# Fitting a helical minibinder to a plasmid stabilization protein

A lone tryptophan marks the binding site on this plasmid stabilization protein from Saganbacteria. It sits on a strand, in a hydrophobic patch bordered by polar loops.

Target sequence: MIYFFKPSFKRLFKKLQALKRDQVLEAIEALKIVLESKKSIEGLGLKLLSNNIWEIRSSLKDRIIFTFDDEIITFVLVGNHDEVKRYLKNL

Starting minibinder, 69 residues: SEEEREERRRQILQMIRNVMRMAAYLQRERGEELAQTRSPRERREIIRELRELMQNLLNQIQELRRQLQ

In silico complex, binder last:
Amino acid sequence: MIYFFKPSFKRLFKKLQALKRDQVLEAIEALKIVLESKKSIEGLGLKLLSNNIWEIRSSLKDRIIFTFDDEIITFVLVGNHDEVKRYLKNL
Amino acid sequence: SEEEREERRRQILQMIRNVMRMAAYLQRERGEELAQTRSPRERREIIRELRELMQNLLNQIQELRRQLQ
């Protein structure tokens, strides 16, 4: 599995508070564990939103948005429900 | 309009295909792990994890199929 991070993700990630950045890194690691045939982690919240756009949860309020295509994961966005909805509206 | 309804149906069918692609990927990965695992406890754990992942994805497919109706 190959993982990419779009500039949009990197910018949003850098704006997060340190605790939220740690939670995001933990959720990304949990996703990699699930995809690479390792132990499942509860609370991941893997969900398809539209077309090939997927979501996982990094906390109760925060979400990580990525695409999955041909064994390539591209992280696109991170934020709360309203922020992610707003960003996806502009795509 | 009829055009909008057909486009919506096409989008939903594509989303179902994408959930099935994720499911197929996960099944392949866990099947390879099972082929290399002899411990009955570890094998049961792999099967349980795969079952939980597949149920989540199946629920998503069922919801999408309801939107086709």

Binder V19, M22 and L57 cover that tryptophan, W54. Along the binder's first helix, Y25 and L26 rest on target L35, and R28 pairs with target E71. From the second helix, N56 and Q60 hydrogen-bond to the target backbone around L46. All structures and binding effects here are computed, not measured. Each mutant is built on the best design so far, the baseline.

## 1. E29V and R30Y

The E29V/R30Y mutant is predicted to gain affinity. At the end of the first helix, both positions give up side-chain hydrogen bonds to target S37 but lie against it, and Y30 keeps the bond to target V34's backbone. Packing may suit this rim better than charge does. Both mutations enter the baseline.

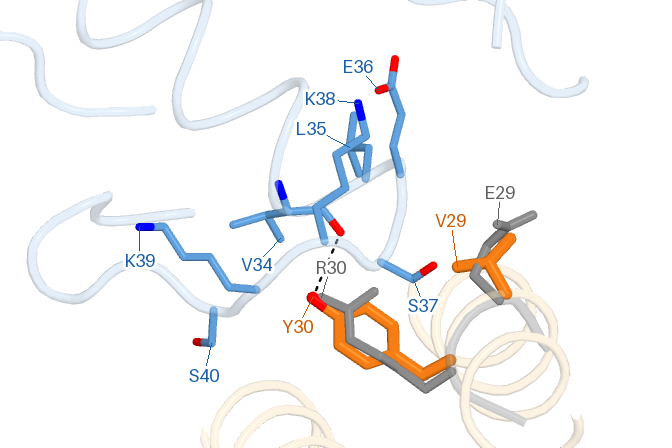
R30Y and E29V beside target V34 to S40, with old side chains gray, new ones orange and target residues blue. Each close-up shows one of several predicted models, with close polar atoms joined by dashes; the text counts only contacts that most of the models share.

## 2. Q14M, V29F and E33Q

Set against the baseline, Q14M/V29F/E33Q is a much weaker predicted binder. No reliable pose emerges. Binder Q14 and E33 only graze the target in the baseline, so I suspect phenylalanine is too bulky where V29 meets target S37.

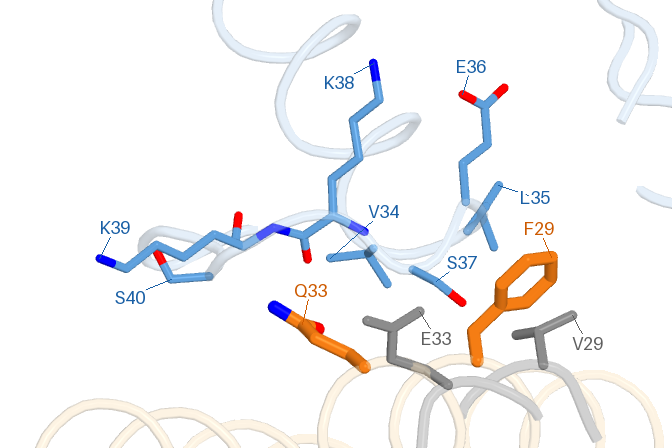
V29F and E33Q beside target V34 to S40.

## 3. V19W, M22V and L53V

In the model, V19W/M22V/L53V seems to strongly disfavor complex formation. The binder cannot be placed with confidence. The original residues cover target L48, W54, F68 and V34, and enlarging one while shrinking two plausibly spoils that fit, although all remain hydrophobic.

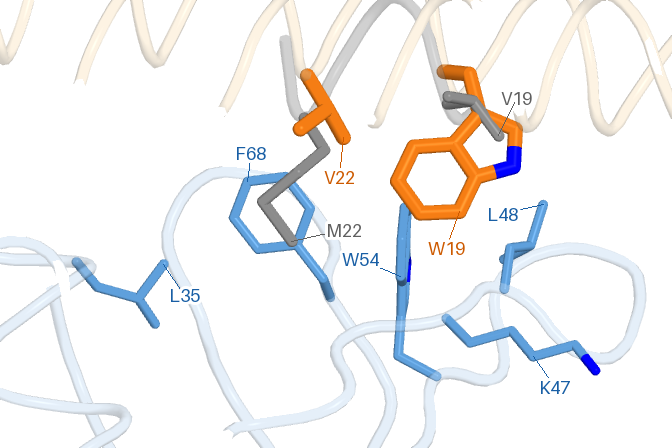
V19W and M22V, laid onto the baseline pose, near target L48, W54 and F68.

## 4. V29N, N56W and Q60M

The V29N/N56W/Q60M mutant loses much of its predicted affinity. Its pose is uncertain, but neither tryptophan nor methionine reproduces the amides with which binder N56 and Q60 hold the target backbone. Losing valine against target S37 may also contribute.

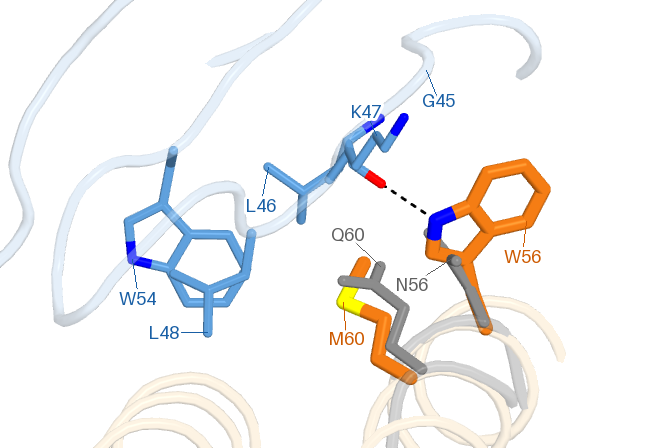
Q60M and N56W near target L46, K47 and L48.

## 5. L26P, Y30L and E33L

L26P/Y30L/E33L is modelled as a far weaker binder than the baseline, with no dependable pose. Proline probably distorts the first helix where L26 touches target L35, and leucine lacks the hydroxyl that Y30 offers target V34's backbone.

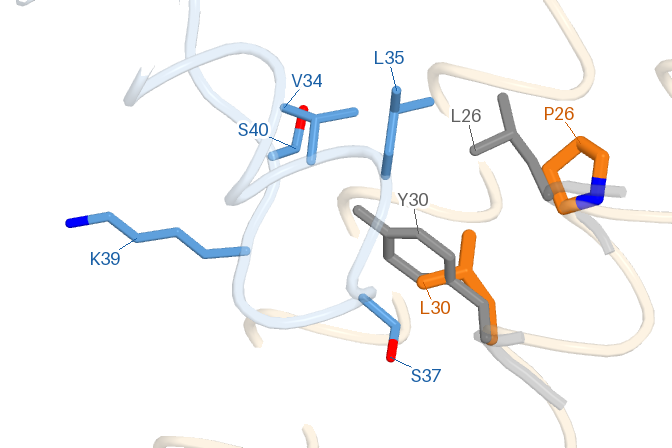
Y30L and L26P, laid onto the baseline pose, near target V34, L35 and S37.

## 6. V19L, E33S and E49A

Relative to the baseline, V19L/E33S/E49A is predicted to strongly favor complex formation. Binder L19 keeps valine's partners, target L48 and W54, and may fill the space better. Binder A49 stays against target K39 and S40 but loses glutamate's hydrogen bond, while S33 remains marginal. Elsewhere, binder E52 now bonds to target S40, and M22 reaches target L35. The credit cannot be divided, and all three mutations carry forward.

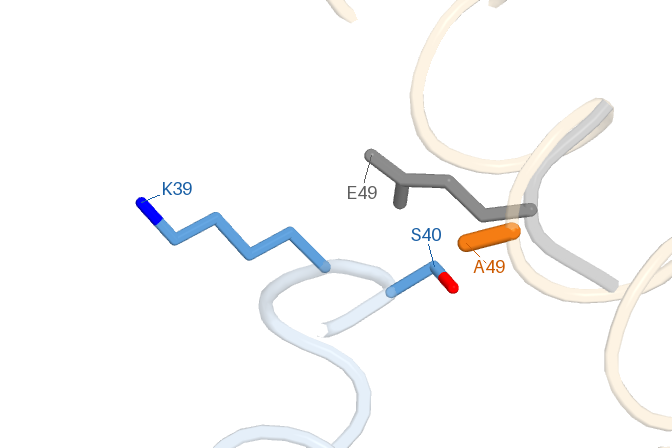
E49A beside target K39 and S40.

## 7. N18K, V29Q and A49N

The N18K/V29Q/A49N mutant drops sharply in computed affinity. Binder K18 trades a hydrogen bond to target N51's backbone for contact with N52 and a salt bridge to D69. Binder Q29 no longer packs against target E36 and S37, and N49 loses target K39. The new ion pair apparently cannot offset these losses.

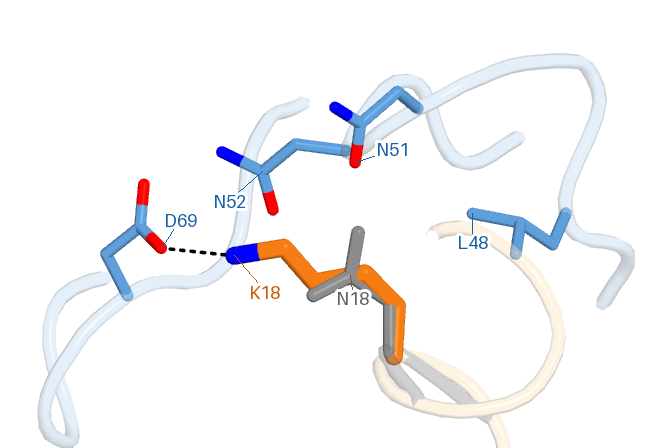
N18K among target L48, N51, N52 and D69.

## 8. R21V, M22Y and L57E

Against the baseline, R21V/M22Y/L57E is expected to bind far more weakly. No convincing complex forms in the model. Binder R21 only brushes target F68 in the baseline, whereas M22 and L57 both contact W54. Tyrosine may crowd that patch, and glutamate would be costly to bury there.

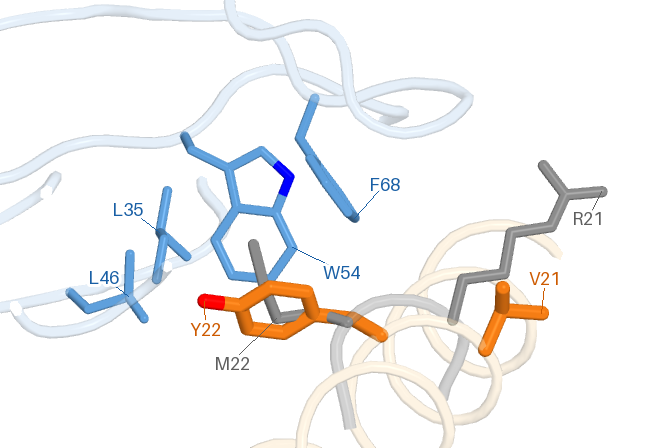
M22Y and R21V, laid onto the baseline pose, near target L35, W54 and F68.

## 9. N18S, T37S and E42R

N18S/T37S/E42R seems, by prediction, to favor complex formation. The smaller binder S18 tucks against target L48 and hydrogen-bonds to N51 and the backbone of N52. On the second helix, R42 reaches the backbone of target S37 and K38, where glutamate made no lasting contact. Either could explain the gain, while binder position 37 stays outside the interface. All three join the baseline.

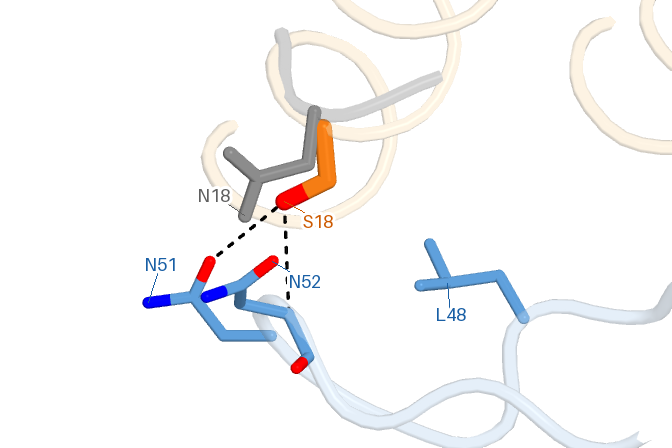
N18S beside target L48, N51 and N52.

## 10. E4A, R51Q and L58Q

The E4A/R51Q/L58Q mutant roughly keeps its predicted affinity. None of these positions steadily touches the target before or after. Binder L26 slips off target L35 at no evident cost, and the baseline stands.

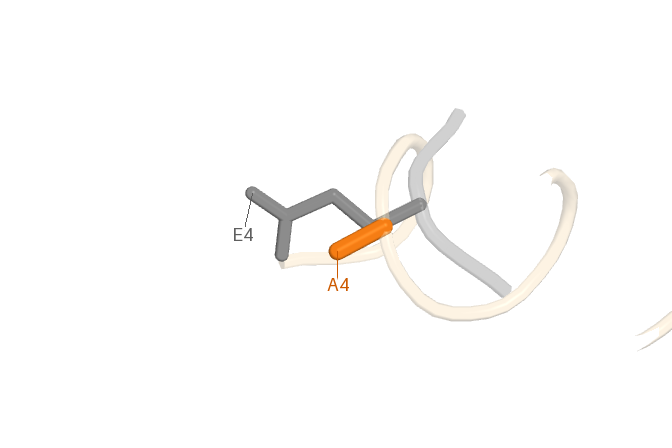
E4A, with no target residue close enough to draw.

## 11. L26Q, V29K and S33D

L26Q/V29K/S33D is a much weaker predicted binder than the baseline. There is no trustworthy pose to inspect, but the first two mutations put polar groups where nonpolar side chains meet target L35 and S37, which probably undermines that packing.

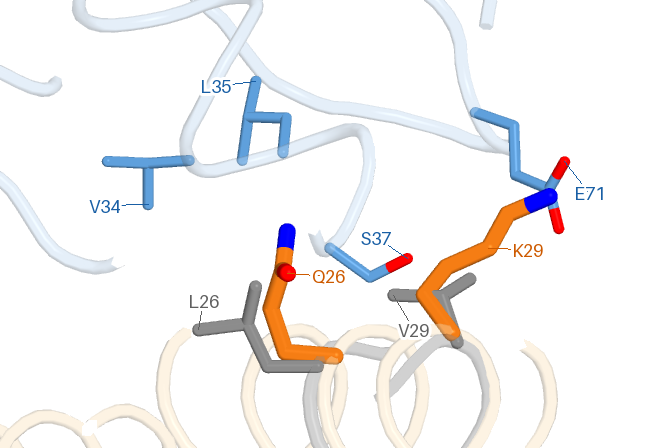
L26Q and V29K, laid onto the baseline pose, near target V34, L35 and S37.

## 12. M15Q, L26F and L58Q

In the model, M15Q/L26F/L58Q leaves complex formation about unchanged. Binder Q15 lies on target L48 and S50 as methionine does. F26 extends beyond target L35 to V34 and L46, while binder V29 loses its backbone bond to target S37 and position 58 stays clear. These changes may cancel, and none is kept.

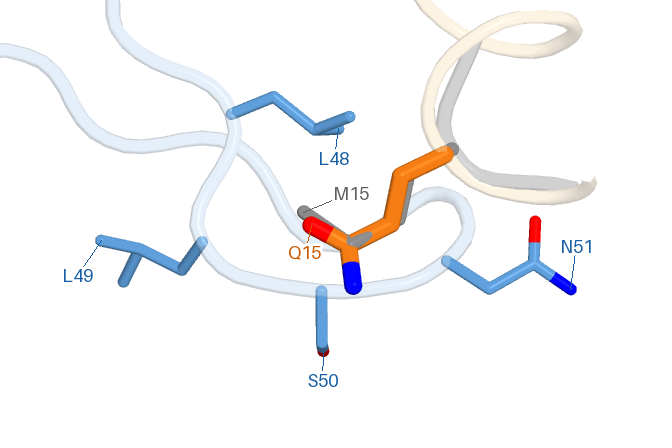
M15Q beside target L48 to N51.

## 13. Q14I, R28K and Q60F

The Q14I/R28K/Q60F mutant is predicted to lose a great deal of affinity. Binder K28 preserves the salt bridge to target E71, but I14 cannot hydrogen-bond to target N51. F60 still touches target K47, yet the bonds to the L46 and L48 backbone disappear, as does the one from binder N56. I read those lost backbone bonds as the likeliest cause.

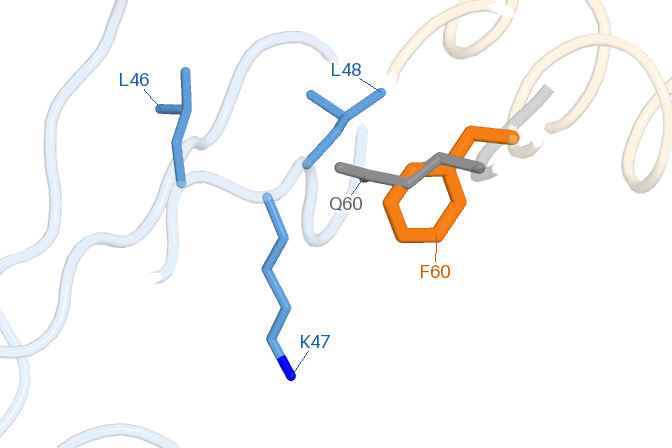
Q60F beside target L46, K47 and L48.

## 14. M15Q, S18D and L19I

Set against the baseline, M15Q/S18D/L19I is computed to be a roughly equivalent binder. I19 still covers target L48 and W54. Binder D18 loses the hydrogen bond to target N51 as Q15 gains one. Binder R21 also pairs with target D69, without net benefit, so the baseline stays.

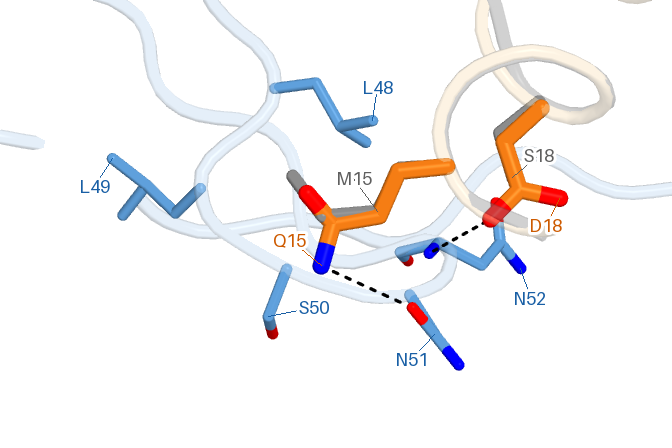
S18D and M15Q beside target L48 to N52.

## 15. L19P and N56Y

L19P/N56Y is predicted to strongly disfavor complex formation. Binder P19 loses target W54 and may bend the first helix. Y56 keeps the bond to target L46's backbone and adds packing there, but binder Q60 loses its own bond to that residue, so either mutation could be responsible.

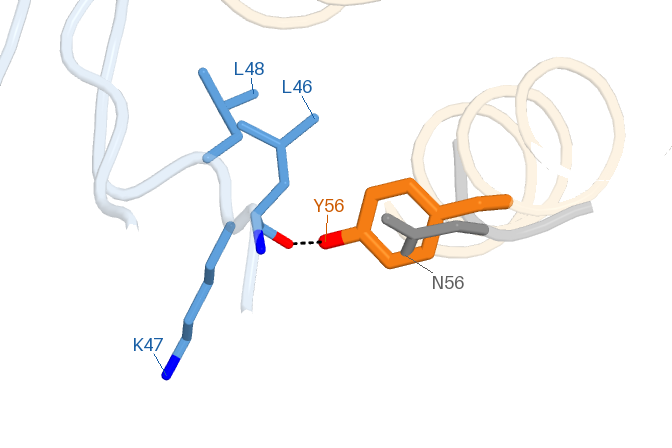
N56Y beside target L46, K47 and L48.

## 16. M15Y, L26K and Q60Y

The M15Y/L26K/Q60Y mutant suffers a large loss of predicted affinity, and its placement is unresolved. Lysine would bring charge against target L35, Y60 removes the backbone-binding amide, and Y15 adds bulk over target L48 and S50. Any of these could contribute.

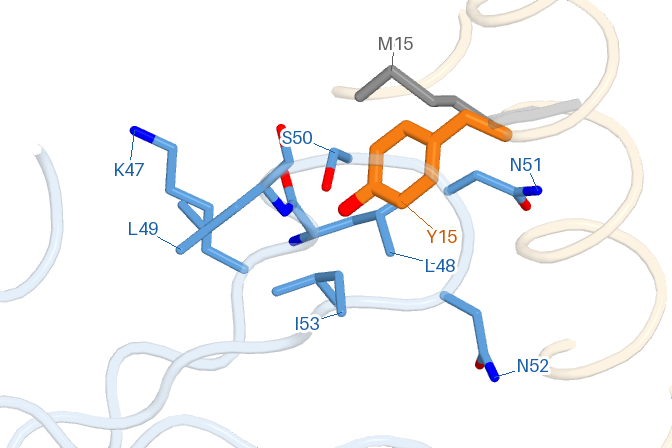
M15Y, laid onto the baseline pose, near target K47 to I53.

## What this target wants

The best design is mutant 9, which carries N18S, V19L, E29V, R30Y, E33S, T37S, E42R and E49A. It has a confidently modelled interface and is predicted to bind far better than the starting design.

Final sequence: SEEEREERRRQILQMIRSLMRMAAYLQRVYGESLAQSRSPRRRREIIRALRELMQNLLNQIQELRRQLQ

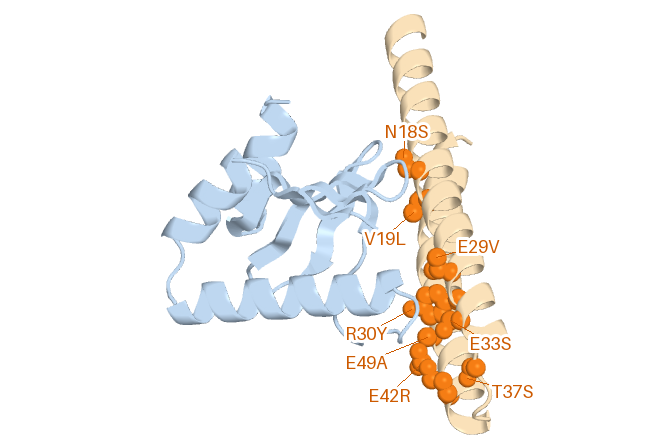
The final complex, with the target pale blue, the binder pale orange and side chains that differ from the start as orange spheres.

The predictions favor aliphatic side chains over target W54: leucine or perhaps isoleucine at binder position 19, methionine at 22 and leucine at 57. Next to them, binder Y25 and a hydrophobic residue at 26 cover target L35, while a positive charge at 28 meets target E71.

Around that core, the favored designs hydrogen-bond to the target backbone through binder S18, Y30, R42 and the amides of N56 and Q60. They also keep the compact V29 and A49 against the target's S37 to S40 loop. Binder position 15 appears to accept methionine or glutamine.

Because the mutations come in groups, the preferences at single positions remain inferences. Still, the predictions argue against proline in the binder's first helix, aromatics at 19 or 22, polar residues at 26 or 57, and replacing the amides at 56 and 60.